# Nanobody mutations against a CARD domain-containing protein

Target, a CARD domain-containing protein from Characoidei: LSADELSKVRLELIARVSEAVLKDVIDGLRSSNPPVLTGREANQILQANQVQEDRVGQLVDMVYNKGDVASVLMISILEQKDKHLTEKLDPEVKMNFKLQNNIFPC

Starting nanobody, numbered sequentially along the chain: QVQLVETGGGLVQPGGSLKLSCAASGSIFSKSLNGWYRQAPGKQRELVATMYGDVTYNSEDSVKGRFTISRDNAKNTVYLQMNSLKPEDTAVYYCNAKRFRGGPRDYWGQGTQVTVSS

In silico complex, binder last:
Amino acid sequence: LSADELSKVRLELIARVSEAVLKDVIDGLRSSNPPVLTGREANQILQANQVQEDRVGQLVDMVYNKGDVASVLMISILEQKDKHLTEKLDPEVKMNFKLQNNIFPC
Amino acid sequence: QVQLVETGGGLVQPGGSLKLSCAASGSIFSKSLNGWYRQAPGKQRELVATMYGDVTYNSEDSVKGRFTISRDNAKNTVYLQMNSLKPEDTAVYYCNAKRFRGGPRDYWGQGTQVTVSS
Repeated sequence: LSADELSKVRLELIARVSEAVLKDVIDGLRSSNPPVLTGREANQILQANQVQEDRVGQLVDMVYNKGDVASVLMISILEQKDKHLTEKLDPEVKMNFKLQNNIFPC
Repeated sequence: QVQLVETGGGLVQPGGSLKLSCAASGSIFSKSLNGWYRQAPGKQRELVATMYGDVTYNSEDSVKGRFTISRDNAKNTVYLQMNSLKPEDTAVYYCNAKRFRGGPRDYWGQGTQVTVSS
């Protein structure tokens, strides 16, 4: 992702990701094979930040720094946990991540 | 134009196994997000398993440990191994590939029916 594209994804995710969805995404990233996140990394996101927006921001930054595989997987899990996310995303962001639930009913 | 074709569906008894295959008409899977979805009658389509690179993820606790996505790049094929099948796994299963090079490209197969019944 370019820095500009990452900034758009970060802002949209901060605005839309609930506390419950954040925890589900972290759990999914821990349960992938191999795991994308360690338990230490998950605790760092959840316990070192008291503000939900900072937790989402740190998740995005950490996953981005792990590379394309981690980033694509996070977006796939997020779409599964919040199926309406793509309805609210900037079309340019959608094109770069290809979120699925809006492409496939017709 | 790349086409995806699912095979391997059918009727199977509870506790049985099936292996679904998704063959591509071109080389797309190695650098794309690969996924298996399913849709039961009257329900929304749901992600079952996905992989990118060598990392895999099963989306539902109910399929965890029973379903495994894998890929053979030499054959341009993605698989879903389904074990310990239950009646609630009955659905049409769809293969999907998302390629991001040169802009997003989203490819879907036609679907294959899996029916788990006595």

All structures and binding outcomes here are computed predictions, and none has been measured.

## CDR2 and the CDR3 loop

Binder Y52, in CDR2, rests against the target's helical residues V69 and V72. What does Y52V do to the starting design?

Result: Predicted affinity is higher, and this variant becomes the template. The pose shifts, and valine reaches target L73 as well as V69 and V72. A compact side chain probably settles more closely onto this hydrophobic patch.

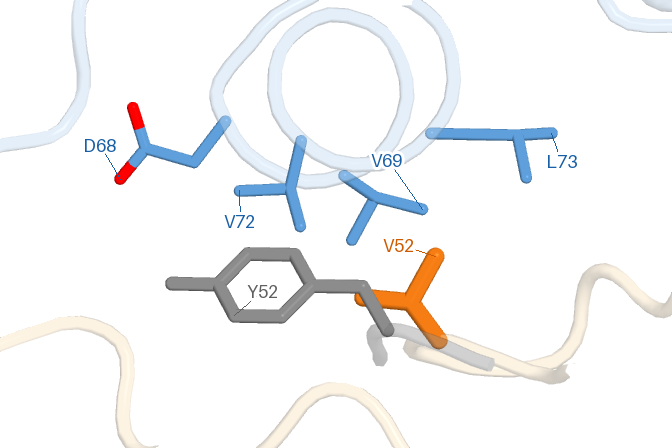
Y52V beside target D68, V69, V72 and L73, with the old side chain gray, the new one orange and target residues blue. Each close-up shows one of several predicted models, with close polar atoms joined by dashes; the text follows the consensus of the predictions, so the two can differ.

Binder R99, in CDR3, has no consistent contact with the target. Does R99I matter?

Result: The modelled interface improves, and I99 joins the template. Isoleucine makes no lasting contact either, so any explanation, such as an effect on loop shape, is a guess.

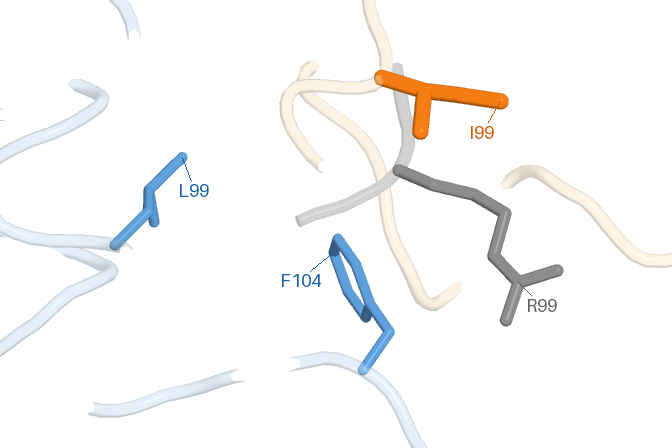
R99I with target L99 and F104.

## Around CDR2 positions 56 to 59

Binder Y57 lies against target G28, L73 and I77 and hydrogen-bonds to Q80. How does Y57W compare?

Result: Predicted affinity is about the same, so the template keeps tyrosine. Tryptophan covers target G28, S32, L73, I77 and Q80, and hydrogen-bonds to S31 and the G28 backbone. These gains may only offset the lost Q80 bond.

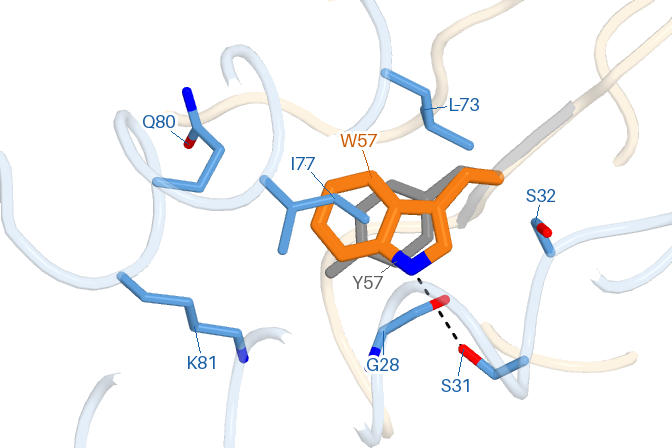
Y57W among target G28, S31, S32, L73, I77 and Q80.

Binder K31, in CDR1, leans on target F104, while Y57 spans G28, L73, I77 and Q80. What follows from K31Y/Y57Q?

Result: The modelled interface deteriorates sharply. Y31 touches target F104 and P105, but Q57 reaches only G28 and S32, and binder L33 leaves target S76. Losing the ring over L73 and I77 is a plausible cause, though neither mutation is tested alone.

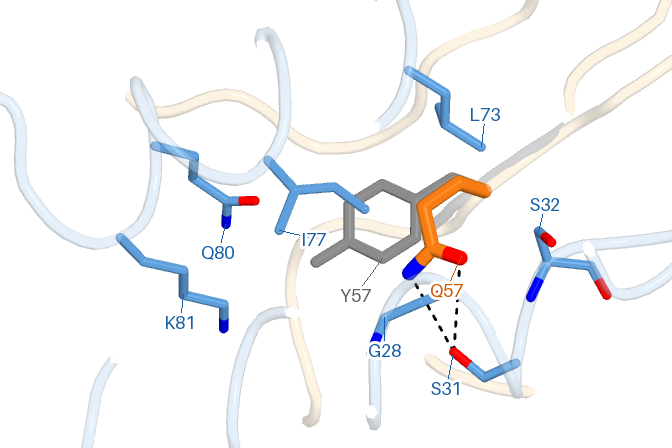
Y57Q with target G28, S31, S32, L73, I77 and Q80.

Binder S59 meets target Q80 through a backbone hydrogen bond. What happens with S59Y?

Result: Predicted affinity is much lower. Tyrosine lies against Q80, but the pose moves and both position 59 and binder Y57 lose their hydrogen bonds to it. The ring is probably too bulky here.

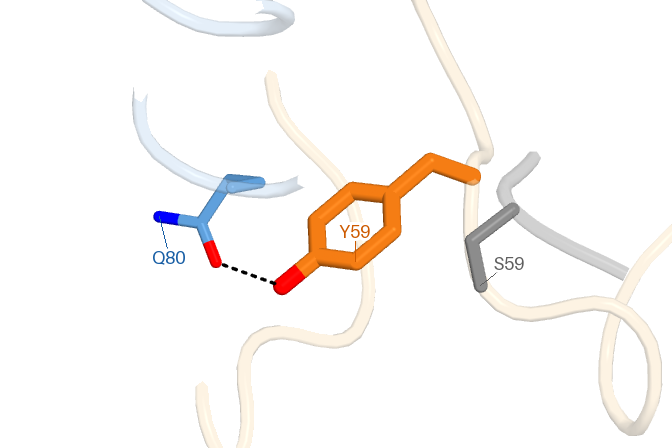
S59Y next to target Q80.

Binder T56 shares a backbone-to-backbone hydrogen bond with N33 in a target loop. What is the effect of T56N?

Result: The variant has far lower predicted affinity. The bond survives, so the contacts do not account for the drop. Threonine's branched side chain may help hold CDR2 in shape.

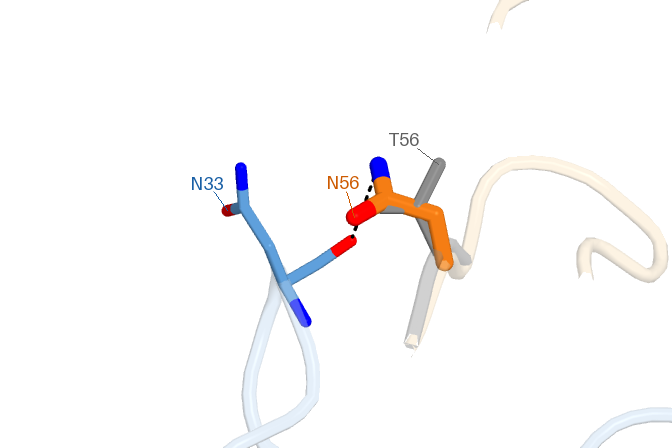
T56N next to target N33.

Binder S59 still has its backbone bond to target Q80. How does S59A fare?

Result: The modelled interface holds level, and serine stays. Alanine keeps the bond and nestles against Q80, suggesting that the serine hydroxyl is dispensable.

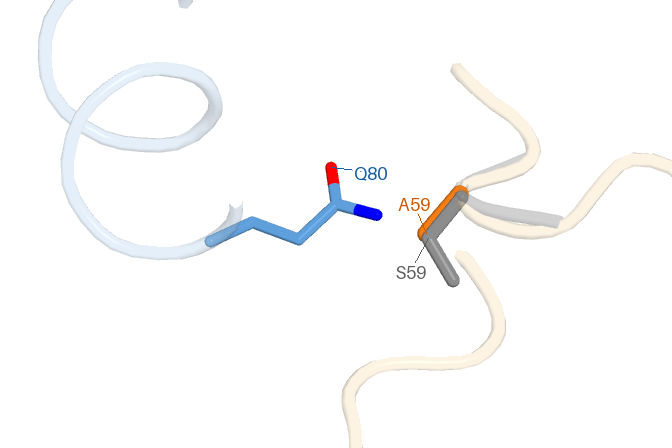
S59A next to target Q80.

Binder T56 and S59 make backbone bonds to target N33 and Q80, respectively. What does T56D/S59H do?

Result: The modelled interface deteriorates markedly. D56 keeps the N33 bond, while H59 hydrogen-bonds to target S76 and touches S76, I77 and Q80. Binder Y57 gains contact with target S32, but both hydrogen bonds to Q80 disappear. Either mutation could be responsible, since each position has already proved sensitive.

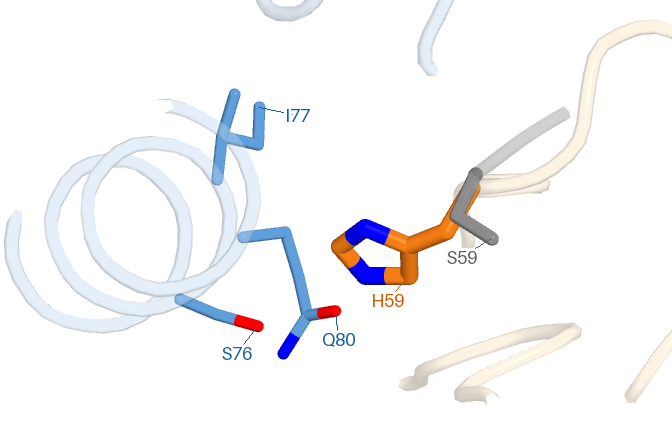
S59H with target S76, I77 and Q80.

## CDR3 and the hydrophobic contacts of CDR2

Binder K98, in CDR3, only grazes target E79, and Y57 sits on G28, L73 and I77 while bonding to Q80. What comes of Y57W/K98E?

Result: Predicted affinity is higher, and both mutations enter the template. Binder E98 forms a salt bridge with the target's own K98. W57 repeats its earlier contacts, and binder L33 loses touch with target S76. Because Y57W alone was neutral on the same template, the charge reversal probably supplies the gain, although it may need tryptophan alongside.

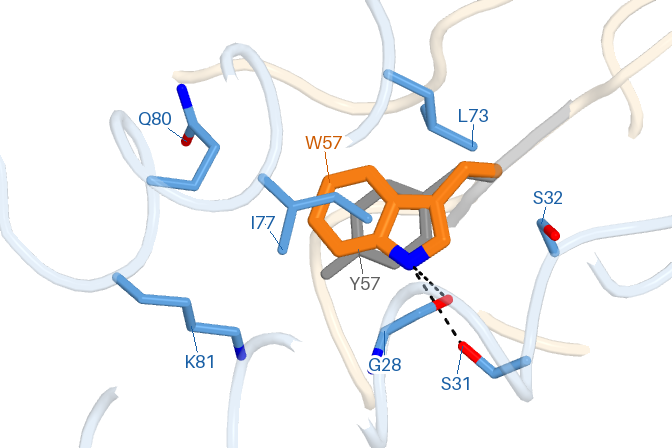
Y57W, shown from the Y57W/K98E variant, with target G28, S31, S32, L73, I77 and Q80.

Binder I99 has no stable partner on the target. Does I99L change anything?

Result: Predicted affinity barely moves, and isoleucine is retained. Leucine also finds no partner, and binder R101 slips off target C106. The two similar side chains appear interchangeable here.

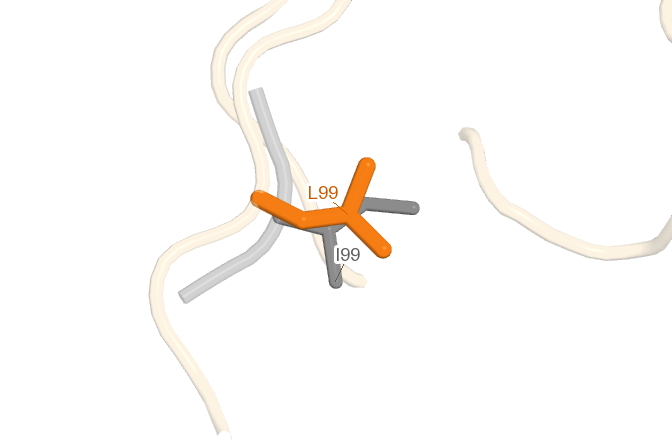
I99L, with no target residue near enough to be drawn.

Binder V52 now contacts target V69, V72 and F104. How does V52W fare?

Result: The modelled interface deteriorates severely. No reliable binding pose emerges, so new contacts cannot be assigned. Together with valine's advantage over tyrosine, this suggests that the patch has little room for a large ring.

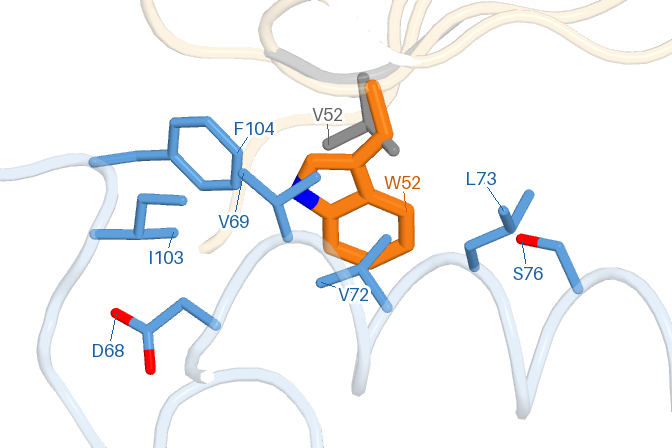
V52W laid onto the template's pose, near target V69, V72, L73, S76 and F104.

Binder F100, in CDR3, lies against target V72, K98, L99 and F104. What does F100M bring?

Result: There is no real change in predicted affinity, and phenylalanine remains. Methionine reaches the same residues, so hydrophobic bulk seems to matter more than aromaticity.

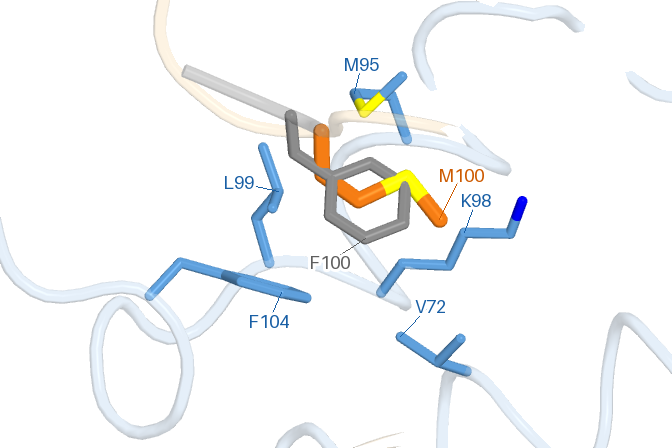
F100M among target V72, M95, K98, L99 and F104.

## CDR1 and the surface near S76 and Q80

Binder L33, in CDR1, touches target V72, as does F100, which also meets target K98, L99 and F104. What happens with L33K/F100M?

Result: The modelled interface is comparable, and the template is unchanged. K33 keeps V72 and hydrogen-bonds to target S76, while M100 loses V72 but holds its other partners. The gain and loss may cancel, or both may be minor.

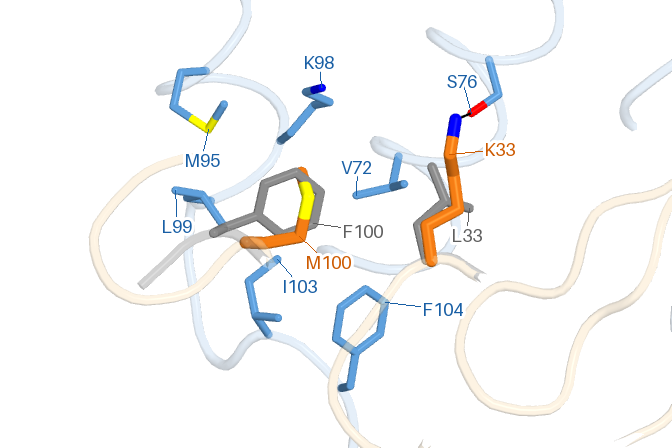
L33K/F100M with target V72, S76, M95, K98, L99 and F104.

With binder L33 resting on target V72, what does L33K do alone?

Result: Predicted affinity again stays level, so leucine is kept. Lysine's hydrocarbon stem can stand in for leucine against V72, and its hydrogen bond to S76 brings no evident benefit. The cancellation idea is therefore unnecessary for the double mutation.

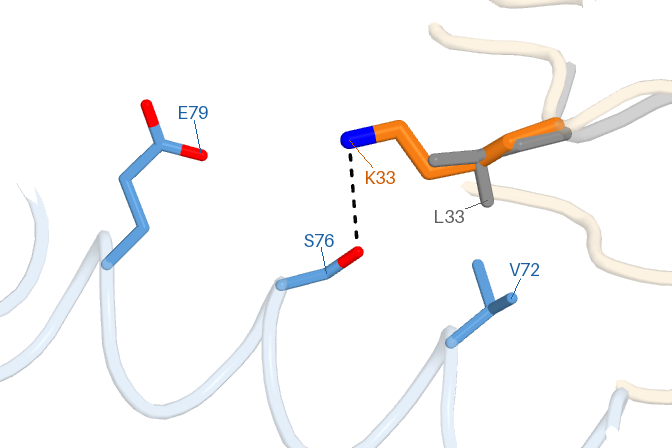
L33K with target V72, S76 and E79.

In the current template, binder S59 only brushes target Q80. How does S59Q compare?

Result: Predicted affinity is far lower. Glutamine merely skims target Q80 and K81, while binder W57 loses target L73 and binder R101 loses target C106. As with tyrosine, a larger side chain at 59 seems to disturb the surrounding fit.

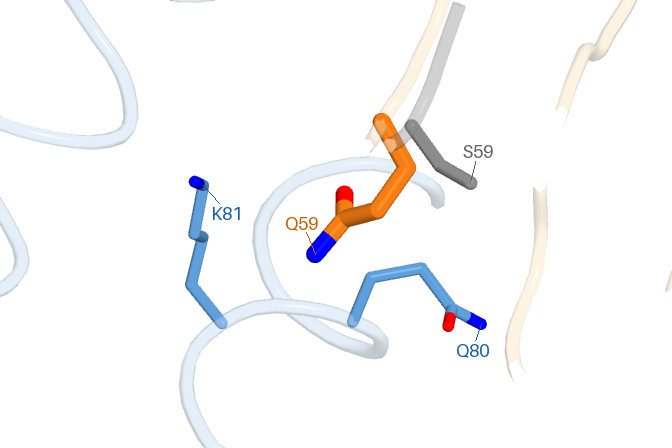
S59Q near target Q80 and K81.

Binder S32, in CDR1, makes only glancing contact with target F104. What is the effect of S32K?

Result: The modelled interface deteriorates, and serine stays. Lysine gets no better hold on F104, and binder F100 loses target V72. The longer, charged side chain may unsettle nearby packing.

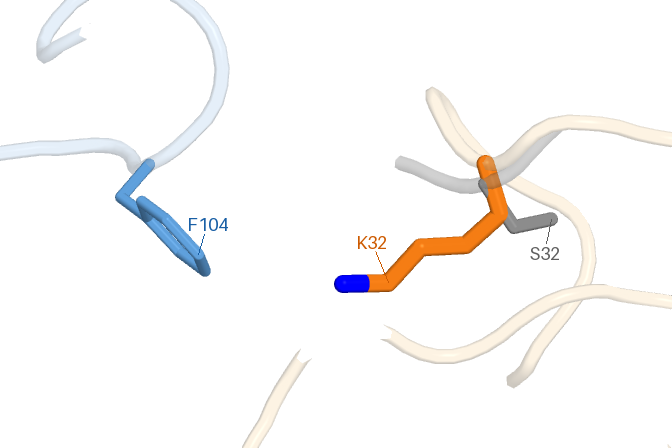
S32K near target F104.

## What the target wants from a binder

The best design carries Y52V/Y57W/K98E/I99 in place of the starting Y52, Y57, K98 and R99. Its predicted affinity is much higher than the starting design's, and its interface is modelled with moderate confidence.

Its sequence is: QVQLVETGGGLVQPGGSLKLSCAASGSIFSKSLNGWYRQAPGKQRELVATMVGDVTWNSEDSVKGRFTISRDNAKNTVYLQMNSLKPEDTAVYYCNAEIFRGGPRDYWGQGTQVTVSS

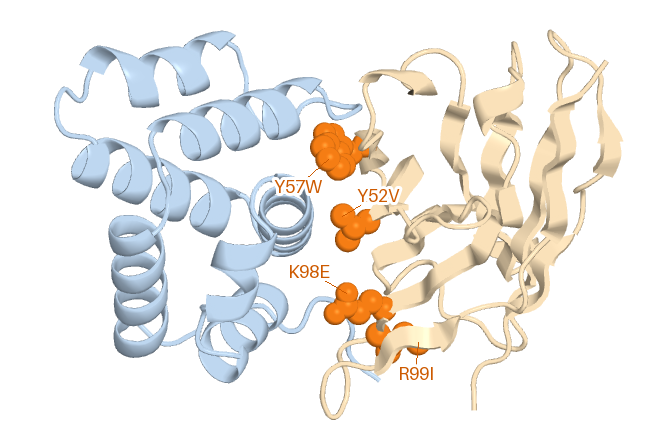
The whole complex, with the target pale blue, the binder pale orange and side chains that differ from the start as orange spheres.

The predictions favor a compact hydrophobic residue at binder 52, against target V69, V72 and F104, and an aromatic residue at 57, across target G28, L73 and I77. They also favor glutamate at 98, opposite target K98, and phenylalanine or methionine at 100, against target L99 and F104. At 99, isoleucine beats arginine and leucine does as well, for reasons the contacts leave open. Position 33 accepts leucine or lysine beside target V72.

They favor keeping threonine at binder 56, whose backbone pairs with target N33, and a small residue such as serine or alanine at 59, beside target Q80. They weigh against large rings at 52, longer or bulkier side chains at 59, asparagine at 56 and lysine at 32.